# Mutating an antibody Fv against an Enterobacterales acetyltransferase

The target is an acetyltransferase from Enterobacterales.

Target sequence: MSKSEKQKMIEGENYYSSDPELVADRLRAIDLCFHFNHTLPSQQQMRKELLEALLPNVDKLAEITGPFFCDYGYNIKIGQRFYANTDLTILDIAPVTIGDDVMFAPHVQLYTAAHPTHPEQRISGIEFGKPITIGNKVWIGGGVIVCPGVTIGDGSVIGAGSVVTKDIPPRVVAAGNPCRVLRSVDED

Starting Fv, numbered sequentially along each chain: VH: QVQLLQGGAGLLKPSETLSLTCAVYGGLFIIYDWSWIRQPPGKGLEWIGEIRGNGLTYYNPSLESRISISVDTSKNQVFLRVRFVTAADTAVYFCSGAKEGPEPGNALEIWGQGTMVTVSS VL: DIVMTQSPLSLPVTPGEPASISCRSSQSLVDSEGNTYLVWYLQKPGQAPHLLIYLASNRFSGVPGRFSGSGSGTDFTLKISRVEVEDVGVYYCMQTLDDPKTFGQGTKLEIK

Predicted structure:
């Protein structure tokens, strides 16, 4: 049998997001995000159940303050003791892998989704994704955007407002748009 | 705590359509896949089908041409229709729910009390 | 369809003694990630089934510790370390790996 559009999406091949299964999956994720984002903080068990339904590959001790948005949920893996402040957005058409002891400040955005930059190719409706990997013990500052295909090495700190377009080595402080290494964390 | 309350017709004649409802209370409707299971008198359990959280349905091939499963999310209700029934469709019908994902293993953790349906000969 | 075969079909026991129920599948219930999609239910007289064990060996919340499940691949066992009167009913295994989902024939546990 030929590959489904879902298989193509997950494997990083060109695919069409208008596929009925993918449309249904995104509608489910939007509905779950809506319910999670409209819970009271005191409704801890309900919030936990909603996150577990949305993010089946996420550690049960993860704390996501909300509001939260993702495209699918099932492409997100998160390790132990994760914390995210408000307004986390993850466009997970490709795998997003987050390690242990990671902290996100408000308004962190992880984008795996891409289109061709050539306009004639882009209007054909083709999408593809490149995975994002966040290492262990990474601290991401507020308003950071992580672009498709980026790996952030263990122990690194990304300064607020940065746009991370390329891989970041481990144990550095990096900032800016485009994000650049400023120094080693060991110099602090 | 999630609870399931079943309703619908209990006595039918051959060729009629069986229509059953399952109302869901006390929990989050959206986090479950909803299934229908039947049990003929004195016999074992048979999986009829399910409707998943994304709205897609999956049916037992033996019944596929005659059944439909649907939901009304505004009322937290699950429905089963079985068309053109025969005496072989006489059974207790259960609705049941499972959380999606590998950790639950698709286990049916919530069950309604069952609705006895009898199709006359 | 994956065929599920239980044995024995009838199991008389004396309260306080152990009980063991076997379930065999016509093909492996293990997926590519190593999860085993085998579930056990108990249906007490006049009631709906209720969940005992999921993923072959995990006890569902509220299920007494005397119940345990084991096995992998195609051969599975439910054990009750000390049968109590309230354990009377019909035990079903179920595979949840492939559609259609299928049940074993049931094992009726009775007090002698």
């Amino acid at each position: 049998m030929s590959k489904s559009e879902k298989q193509k999406m997950i494997e990083g091949e060109n695919y069409y997001s208008s596929d009925p299964e993918l449309v249904a999956d995104r509608l489910r994720a939007i509905d779950l995000c809506f319910h999670f984002n409209h819970t009271l903080p005191s409704q801890q068990q309900m919030r936990k159940e909603l996150l577990e339904a949305l993010l089946p590959n996420v550690d049960k001790l993860a704390e996501i303050t909300g509001p939260f948005f993702c495209d699918y949920g099932y492409n997100i893996k998160i390790g132990q003791r994760f914390y995210a402040n408000t307004d986390l957005t993850i466009l997970d058409i490709a795998p997003v892998t987050i390690g242990d002891d990671v902290m996100f400040a408000p308004h962190v955005q992880l984008y795996t989704a891409a289109h061709p930059t050539h306009p004639e190719q882009r209007i054909s409706g083709i999408e593809f994704g490149k995975p994002i990997t966040i290492g262990n013990k990474v601290w991401i500052g507020g308003g950071v955007i992580v672009c498709p295909g980026v790996t952030i090495g263990d122990g690194s700190v990304i300064g607020a407002g940065s746009v991370v377009t390329k891989d970041i080595p481990p144990r550095v402080v990096a900032a800016g748009n485009p994000c650049r290494v400023l120094r080693s964390v060991d110099e602090d | 705590q999630v609870q399931l309350l079943q309703g619908g017709a209990g006595l039918l004649k051959p060729s009629e359509t069986l229509s059953l409802t399952c109302a869901v209370y006390g929990g989050l409707f959206i986090i479950y896949d909803w299934s229908w299971i039947r049990q003929p008198p004195g016999k074992g359990l048979e999986w009829i089908g399910e409707i998943r959280g994304n709205g897609l349905t999956y049916y037992n091939p033996s019944l596929e041409s005659r059944i439909s499963i649907s939901v009304d999310t505004s009322k937290n209700q699950v429905f089963l229709r079985v068309r053109f029934v025969t005496a072989a469709d006489t059974a207790v019908y259960f609705c049941s729910g499972a959380k999606e994902g590998p950790e639950p293993g698709n286990a049916l953790e919530i069950w309604g009390q069952g609705t006895m349906v009898t199709v006359s000969s | 369809d994956i065929v599920m075969t239980q044995s024995p079909l009838s199991l008389p026991v004396t309260p306080g003694e152990p009980a063991s129920i076997s379930c065999r599948s016509s093909q492996s219930l293990v997926d590519s990630e190593g999860n085993t999609y085998l579930v056990w239910y108990l249906q007490k007289p006049g009631q709906a089934p209720h969940l005992l064990i999921y993923l072959a060996s995990n006890r569902f919340s509220g299920v007494p510790g005397r119940f345990s499940g084991s096995g992998s691949g195609t051969d599975f066992t439910l054990k009750i370390s000390r049968v109590e009167v309230e354990d009377v009913g019909v035990y079903y295994c179920m595979q949840t790996l492939d559609d259609p989902k299928t049940f074993g024939q049931g094992t009726k546990l009775e007090i002698k």

Every structure here was computed, and every gain or loss of affinity is a prediction, not a measurement.

## Heavy-chain Ile30His + Leu56Arg

Ile30His + Leu56Arg sharply decreased predicted affinity. In CDR-H1, Ile30 had rested against the target's Asp31 and Leu32, while Leu56 in CDR-H2 had only grazed its Glu21. Both hydrophobic side chains became polar, and the complex could no longer be modelled reliably.

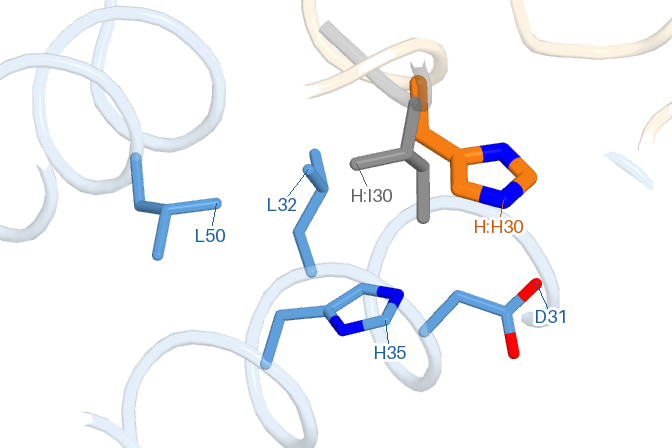
Heavy-chain Ile30His near target Asp31, Leu32 and His35, with the old side chain gray, the new one orange and target residues blue. Only one of the repeated predictions is pictured each time, with dashes for its possible hydrogen bonds; the text counts only contacts that most of the models share.

## Heavy-chain Ile31Asn + Asn54Ser

With Ile31Asn + Asn54Ser, the Fv was predicted to bind far more weakly. Ile31 had covered the target's Glu49, Leu50 and Ala53. Asn54 had lain against its Ala24 and Arg28 and hydrogen-bonded to its Asp25. No dependable structure emerged, but asparagine may suit the greasy patch poorly, and serine may fall short of the aspartate.

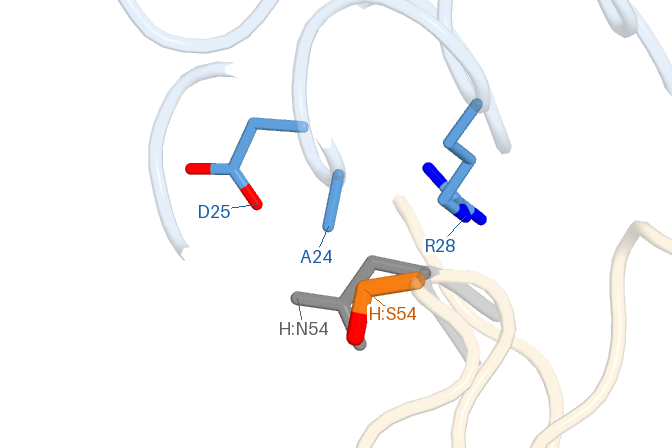
Heavy-chain Asn54Ser, overlaid on the earlier pose, with target Ala24, Asp25 and Arg28.

## Heavy-chain Gly53Glu + Glu100Asp

Gly53Glu + Glu100Asp brought a large decrease in predicted affinity. Gly53 had just brushed the target's Arg28, with which Glu100 in CDR-H3 formed a salt bridge. The new binding mode was uncertain. Aspartate keeps the charge but shortens the reach, and a side chain at 53 may have been hard to accommodate.

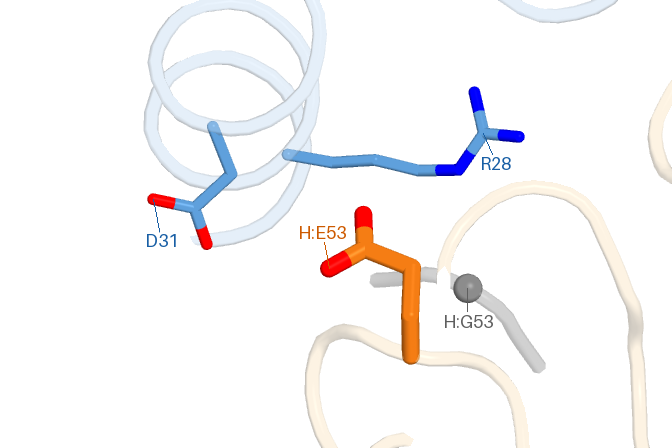
Heavy-chain Gly53Glu, superimposed on the earlier pose, with target Arg28 and Asp31.

## Heavy-chain Ile30Val + Leu56Asn

Predicted affinity fell steeply with Ile30Val + Leu56Asn. Valine trimmed a carbon from the side chain that had met the target's Asp31 and Leu32, and asparagine put a polar amide near its Glu21. Lost hydrophobic surface is a plausible cause, though there was no trustworthy model to check.

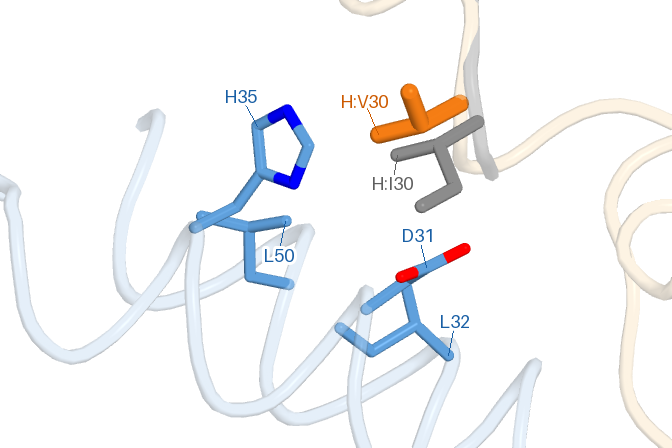
Heavy-chain Ile30Val beside target Asp31, Leu32, His35 and Leu50.

## Heavy-chain Asn54Asp + Glu100Gly

The Asn54Asp + Glu100Gly design was predicted to bind much more weakly, leaving the starting Fv as the running best. Its placement was unresolved. Aspartate cannot donate a hydrogen bond as asparagine does and would probably repel the target's Asp25, while glycine removed the side chain that had paired with target Arg28.

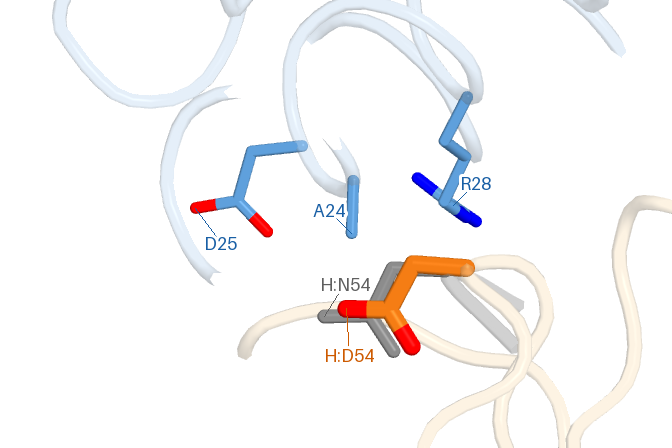
Heavy-chain Asn54Asp, laid onto the earlier pose, with target Ala24, Asp25 and Arg28.

## Heavy-chain Trp34Tyr + Leu56Phe

Trp34Tyr + Leu56Phe increased predicted affinity and became the running best. Where Leu56 had hardly reached the target, Phe56 lay across Pro20, Glu21 and Ala24 on a target helix, its broad ring presumably burying more nonpolar surface. Neither residue at heavy-chain 34 made a lasting target contact, although an indirect contribution cannot be excluded.

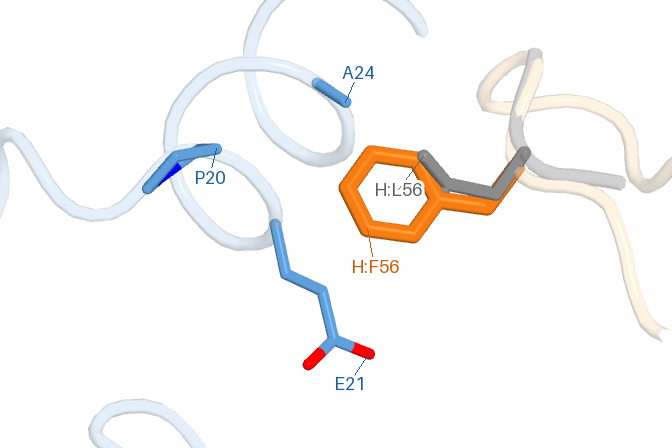
Heavy-chain Leu56Phe with target Pro20, Glu21 and Ala24.

## Heavy-chain Glu100Gln + Pro102Arg

Adding Glu100Gln + Pro102Arg gave an Fv predicted to bind more tightly, and both mutations were carried forward. Gln100 exchanged the salt bridge to target Arg28 for a hydrogen bond and also met target Ala53. Arg102, like the proline, only skimmed the target's Pro56 and Asn57.

Elsewhere, heavy-chain Ile30 gained target His35, Lys99 regained the salt bridge to target Glu49 that it had in the starting Fv, and Phe56 lost target Pro20. Both mutations made the loop more positive, which might suit the acidic residues nearby.

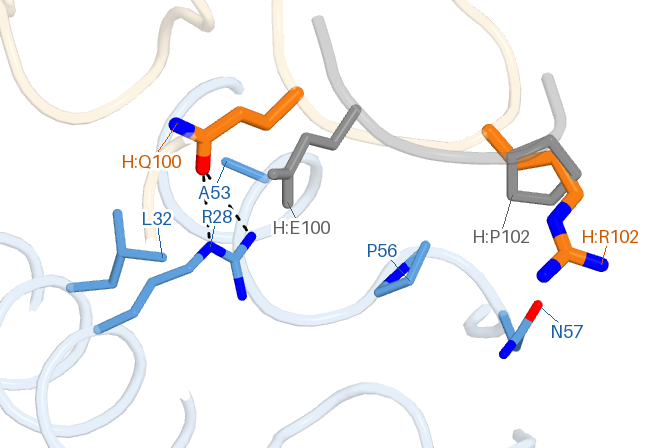
Heavy-chain Glu100Gln + Pro102Arg with target Arg28, Ala53, Pro56 and Asn57.

## Heavy-chain Ile30Arg + Ile31Asn

Ile30Arg + Ile31Asn decreased predicted affinity greatly and yielded no credible complex. Between them, the isoleucines had covered the target's Asp31, Leu32, His35, Glu49, Leu50 and Ala53. Despite the acids on offer for arginine, this surface seemed to prefer hydrophobic partners.

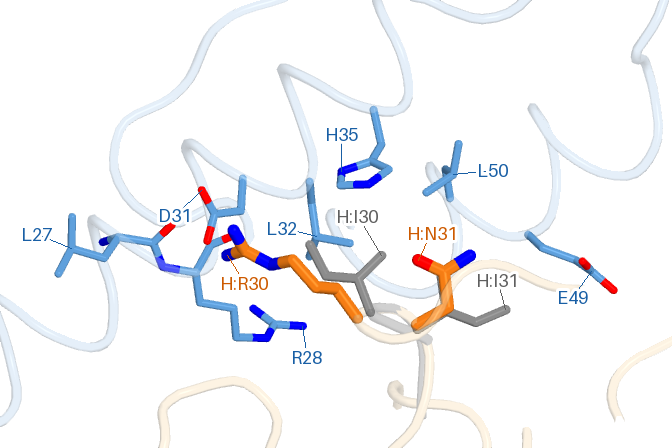
Heavy-chain Ile30Arg + Ile31Asn, overlaid on the earlier pose, with target Asp31, Leu32, His35, Glu49 and Leu50.

## Heavy-chain Gly53Trp + Asn54Val

A large drop in predicted affinity followed Gly53Trp + Asn54Val. Valine could not reproduce the hydrogen bond from Asn54 to target Asp25, and tryptophan added great bulk where glycine had sat near target Arg28. With the arrangement of the complex in doubt, either could have been responsible.

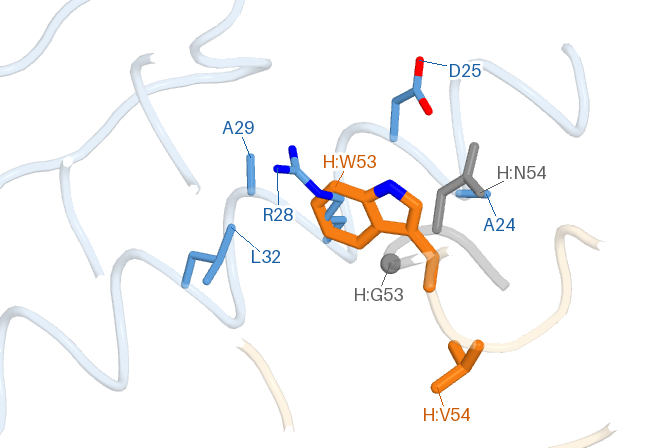
Heavy-chain Gly53Trp + Asn54Val, placed on the earlier pose, with target Ala24, Asp25, Arg28 and Leu32.

## Heavy-chain Ile31Val + Lys99Phe

Predicted affinity increased with Ile31Val + Lys99Phe, making this the running best. Val31 kept the nonpolar contacts with target Leu50 and Ala53 but let go of Glu49. Phe99 gave up the lysine's salt bridge and instead leaned against the target's Glu49 and Glu52. Exposed salt bridges often contribute little, so a ring over the glutamates' aliphatic stems may have been a fair trade, though the two mutations were not separated.

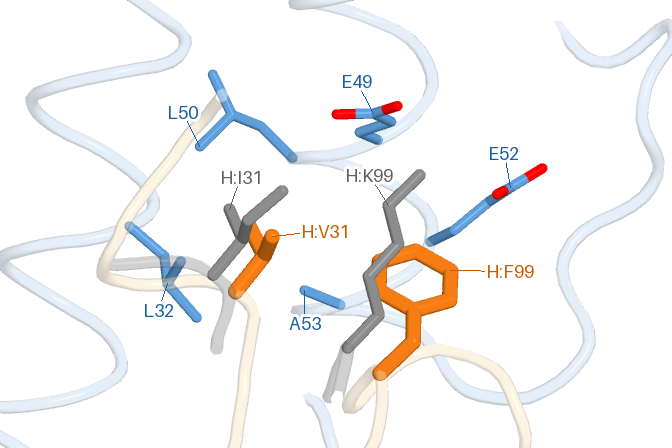
Heavy-chain Ile31Val + Lys99Phe with target Glu49, Leu50, Glu52 and Ala53.

## Heavy-chain Leu28Val + Ile30His

Leu28Val + Ile30His was predicted to bind far more weakly. Val28 still touched the target's Met46 and Leu50, as the leucine had. Ile30 had by now spanned target Leu32, His35 and Leu50, whereas His30 engaged only His35, adding a hydrogen bond to it. That bond apparently did not make up for uncovering the leucines or shortening residue 28.

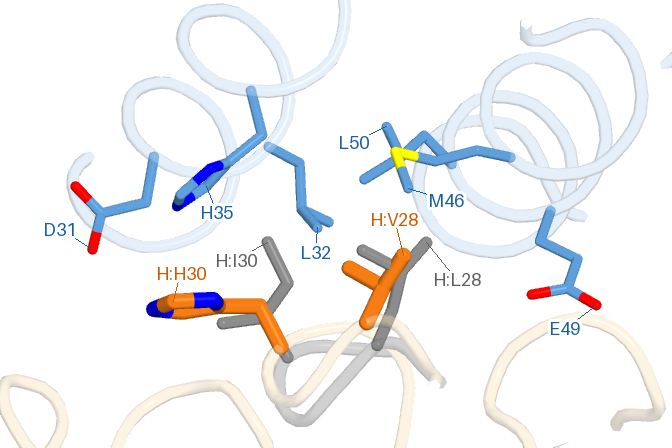
Heavy-chain Leu28Val + Ile30His with target Leu32, His35, Met46 and Leu50.

## Heavy-chain Phe56Asn + Gly101Asn

Phe56Asn + Gly101Asn decreased predicted affinity. Asn56 scarcely reached target Ala24, where the ring had covered both it and Glu21. Gly101 had only skirted target Glu52 and Ala53, but Asn101 settled against Ala53 and hydrogen-bonded to its backbone. Heavy-chain Phe99 also gained that alanine, and Arg102 formed a salt bridge with target Glu52. Losing the ring probably outweighed these additions.

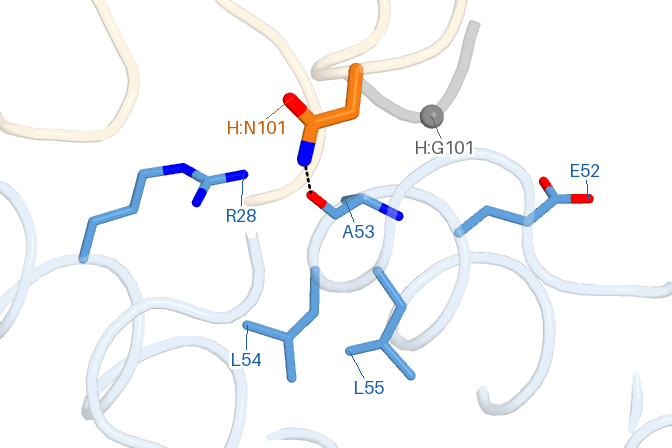
Heavy-chain Gly101Asn with target Arg28, Glu52 and Ala53.

## Heavy-chain Leu28Lys + Phe99Lys

With Leu28Lys + Phe99Lys, predicted affinity decreased markedly and the model became unreliable. Leu28 had sat against the target's Met46 and Leu50, and Phe99 against its Glu49 and Glu52. Since earlier designs had tolerated Lys99, suspicion fell mainly on placing a charge at 28, against hydrophobic partners.

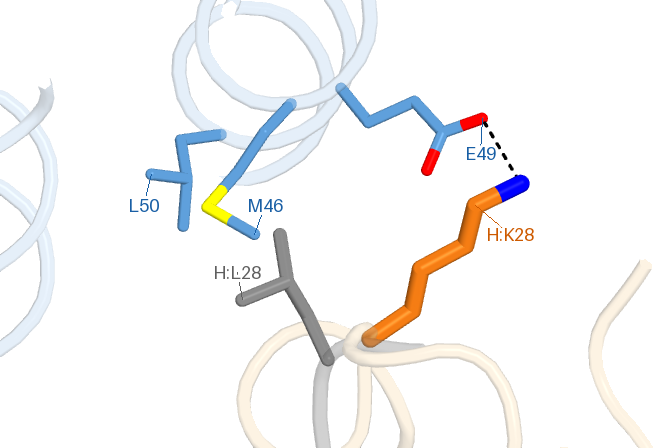
Heavy-chain Leu28Lys beside target Met46, Glu49 and Leu50.

## Heavy-chain Val31Tyr + Gly101Asp

The Fv carrying Val31Tyr + Gly101Asp was predicted to bind much more weakly, with no well-defined binding mode. Tyrosine may have been too large for the valine's place against target Leu50 and Ala53. Aspartate introduced a negative charge where glycine had approached target Glu52, inviting repulsion.

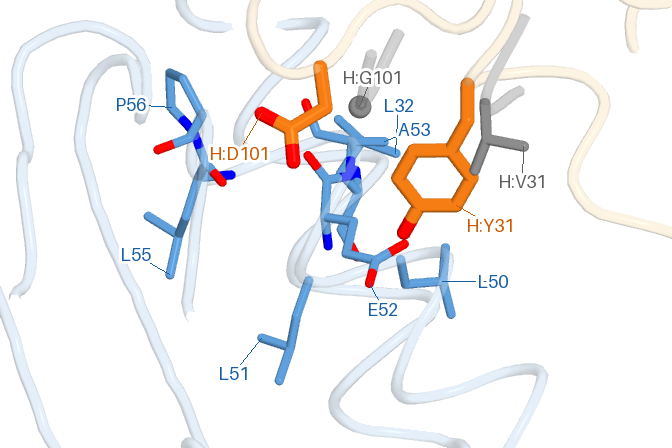
Heavy-chain Val31Tyr + Gly101Asp, superimposed on the earlier pose, with target Leu50, Glu52 and Ala53.

## Heavy-chain Ile30Met + Gly53Phe

Ile30Met + Gly53Phe caused a large decrease in predicted affinity. Met30 retained target His35 and Leu50 but lost Leu32, and Phe53 reached target Asp31. Meanwhile, heavy-chain Asn54 lost its hydrogen bond to target Asp25, and Phe99 left target Glu49. The added bulk may have nudged the Fv out of its seat.

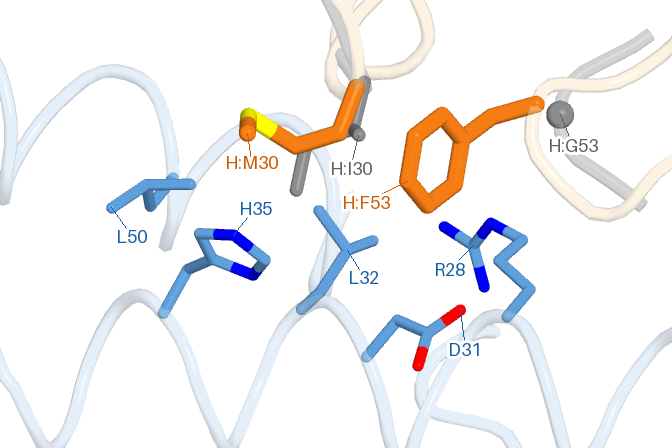
Heavy-chain Ile30Met + Gly53Phe with target Asp31, Leu32, His35 and Leu50.

## What the predictions favor

The best design overall carried heavy-chain Ile31Val + Trp34Tyr + Leu56Phe + Lys99Phe + Glu100Gln + Pro102Arg, with the light chain unchanged. It was predicted to bind far more tightly than the starting Fv, through a confidently modelled interface.

Final sequence: VH: QVQLLQGGAGLLKPSETLSLTCAVYGGLFIVYDYSWIRQPPGKGLEWIGEIRGNGFTYYNPSLESRISISVDTSKNQVFLRVRFVTAADTAVYFCSGAFQGREPGNALEIWGQGTMVTVSS VL: DIVMTQSPLSLPVTPGEPASISCRSSQSLVDSEGNTYLVWYLQKPGQAPHLLIYLASNRFSGVPGRFSGSGSGTDFTLKISRVEVEDVGVYYCMQTLDDPKTFGQGTKLEIK

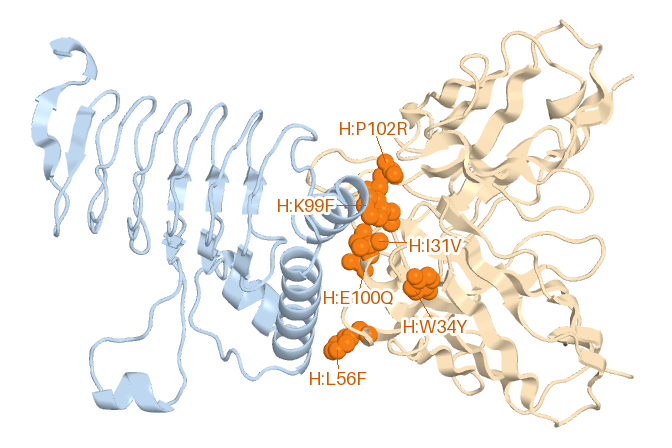
The final complex, with the target pale blue, the Fv pale orange and the mutated side chains as orange spheres.

Because mutations came in pairs, individual preferences remain inferences. The predictions favored aliphatic heavy-chain Leu28, Ile30 and Val31 over the largely helical, hydrophobic surface formed by target Leu32, His35, Met46, Leu50 and Ala53. In CDR-H2, they favored glycine at 53, asparagine at 54 to hydrogen-bond with target Asp25, and an aromatic ring at 56 over target Glu21 and Ala24. In CDR-H3, they favored Phe99 against target Glu49 and Glu52, and Gln100 reaching target Arg28 and Ala53, with Glu103 resting on target Pro56. Neither starting salt bridge was needed.

The models argued against polar, charged or bulky replacements in the CDR-H1 cluster, even modest changes to Ile30, added bulk at 53, replacement of Asn54, polar residues at 56, and shortening the side chain at 100.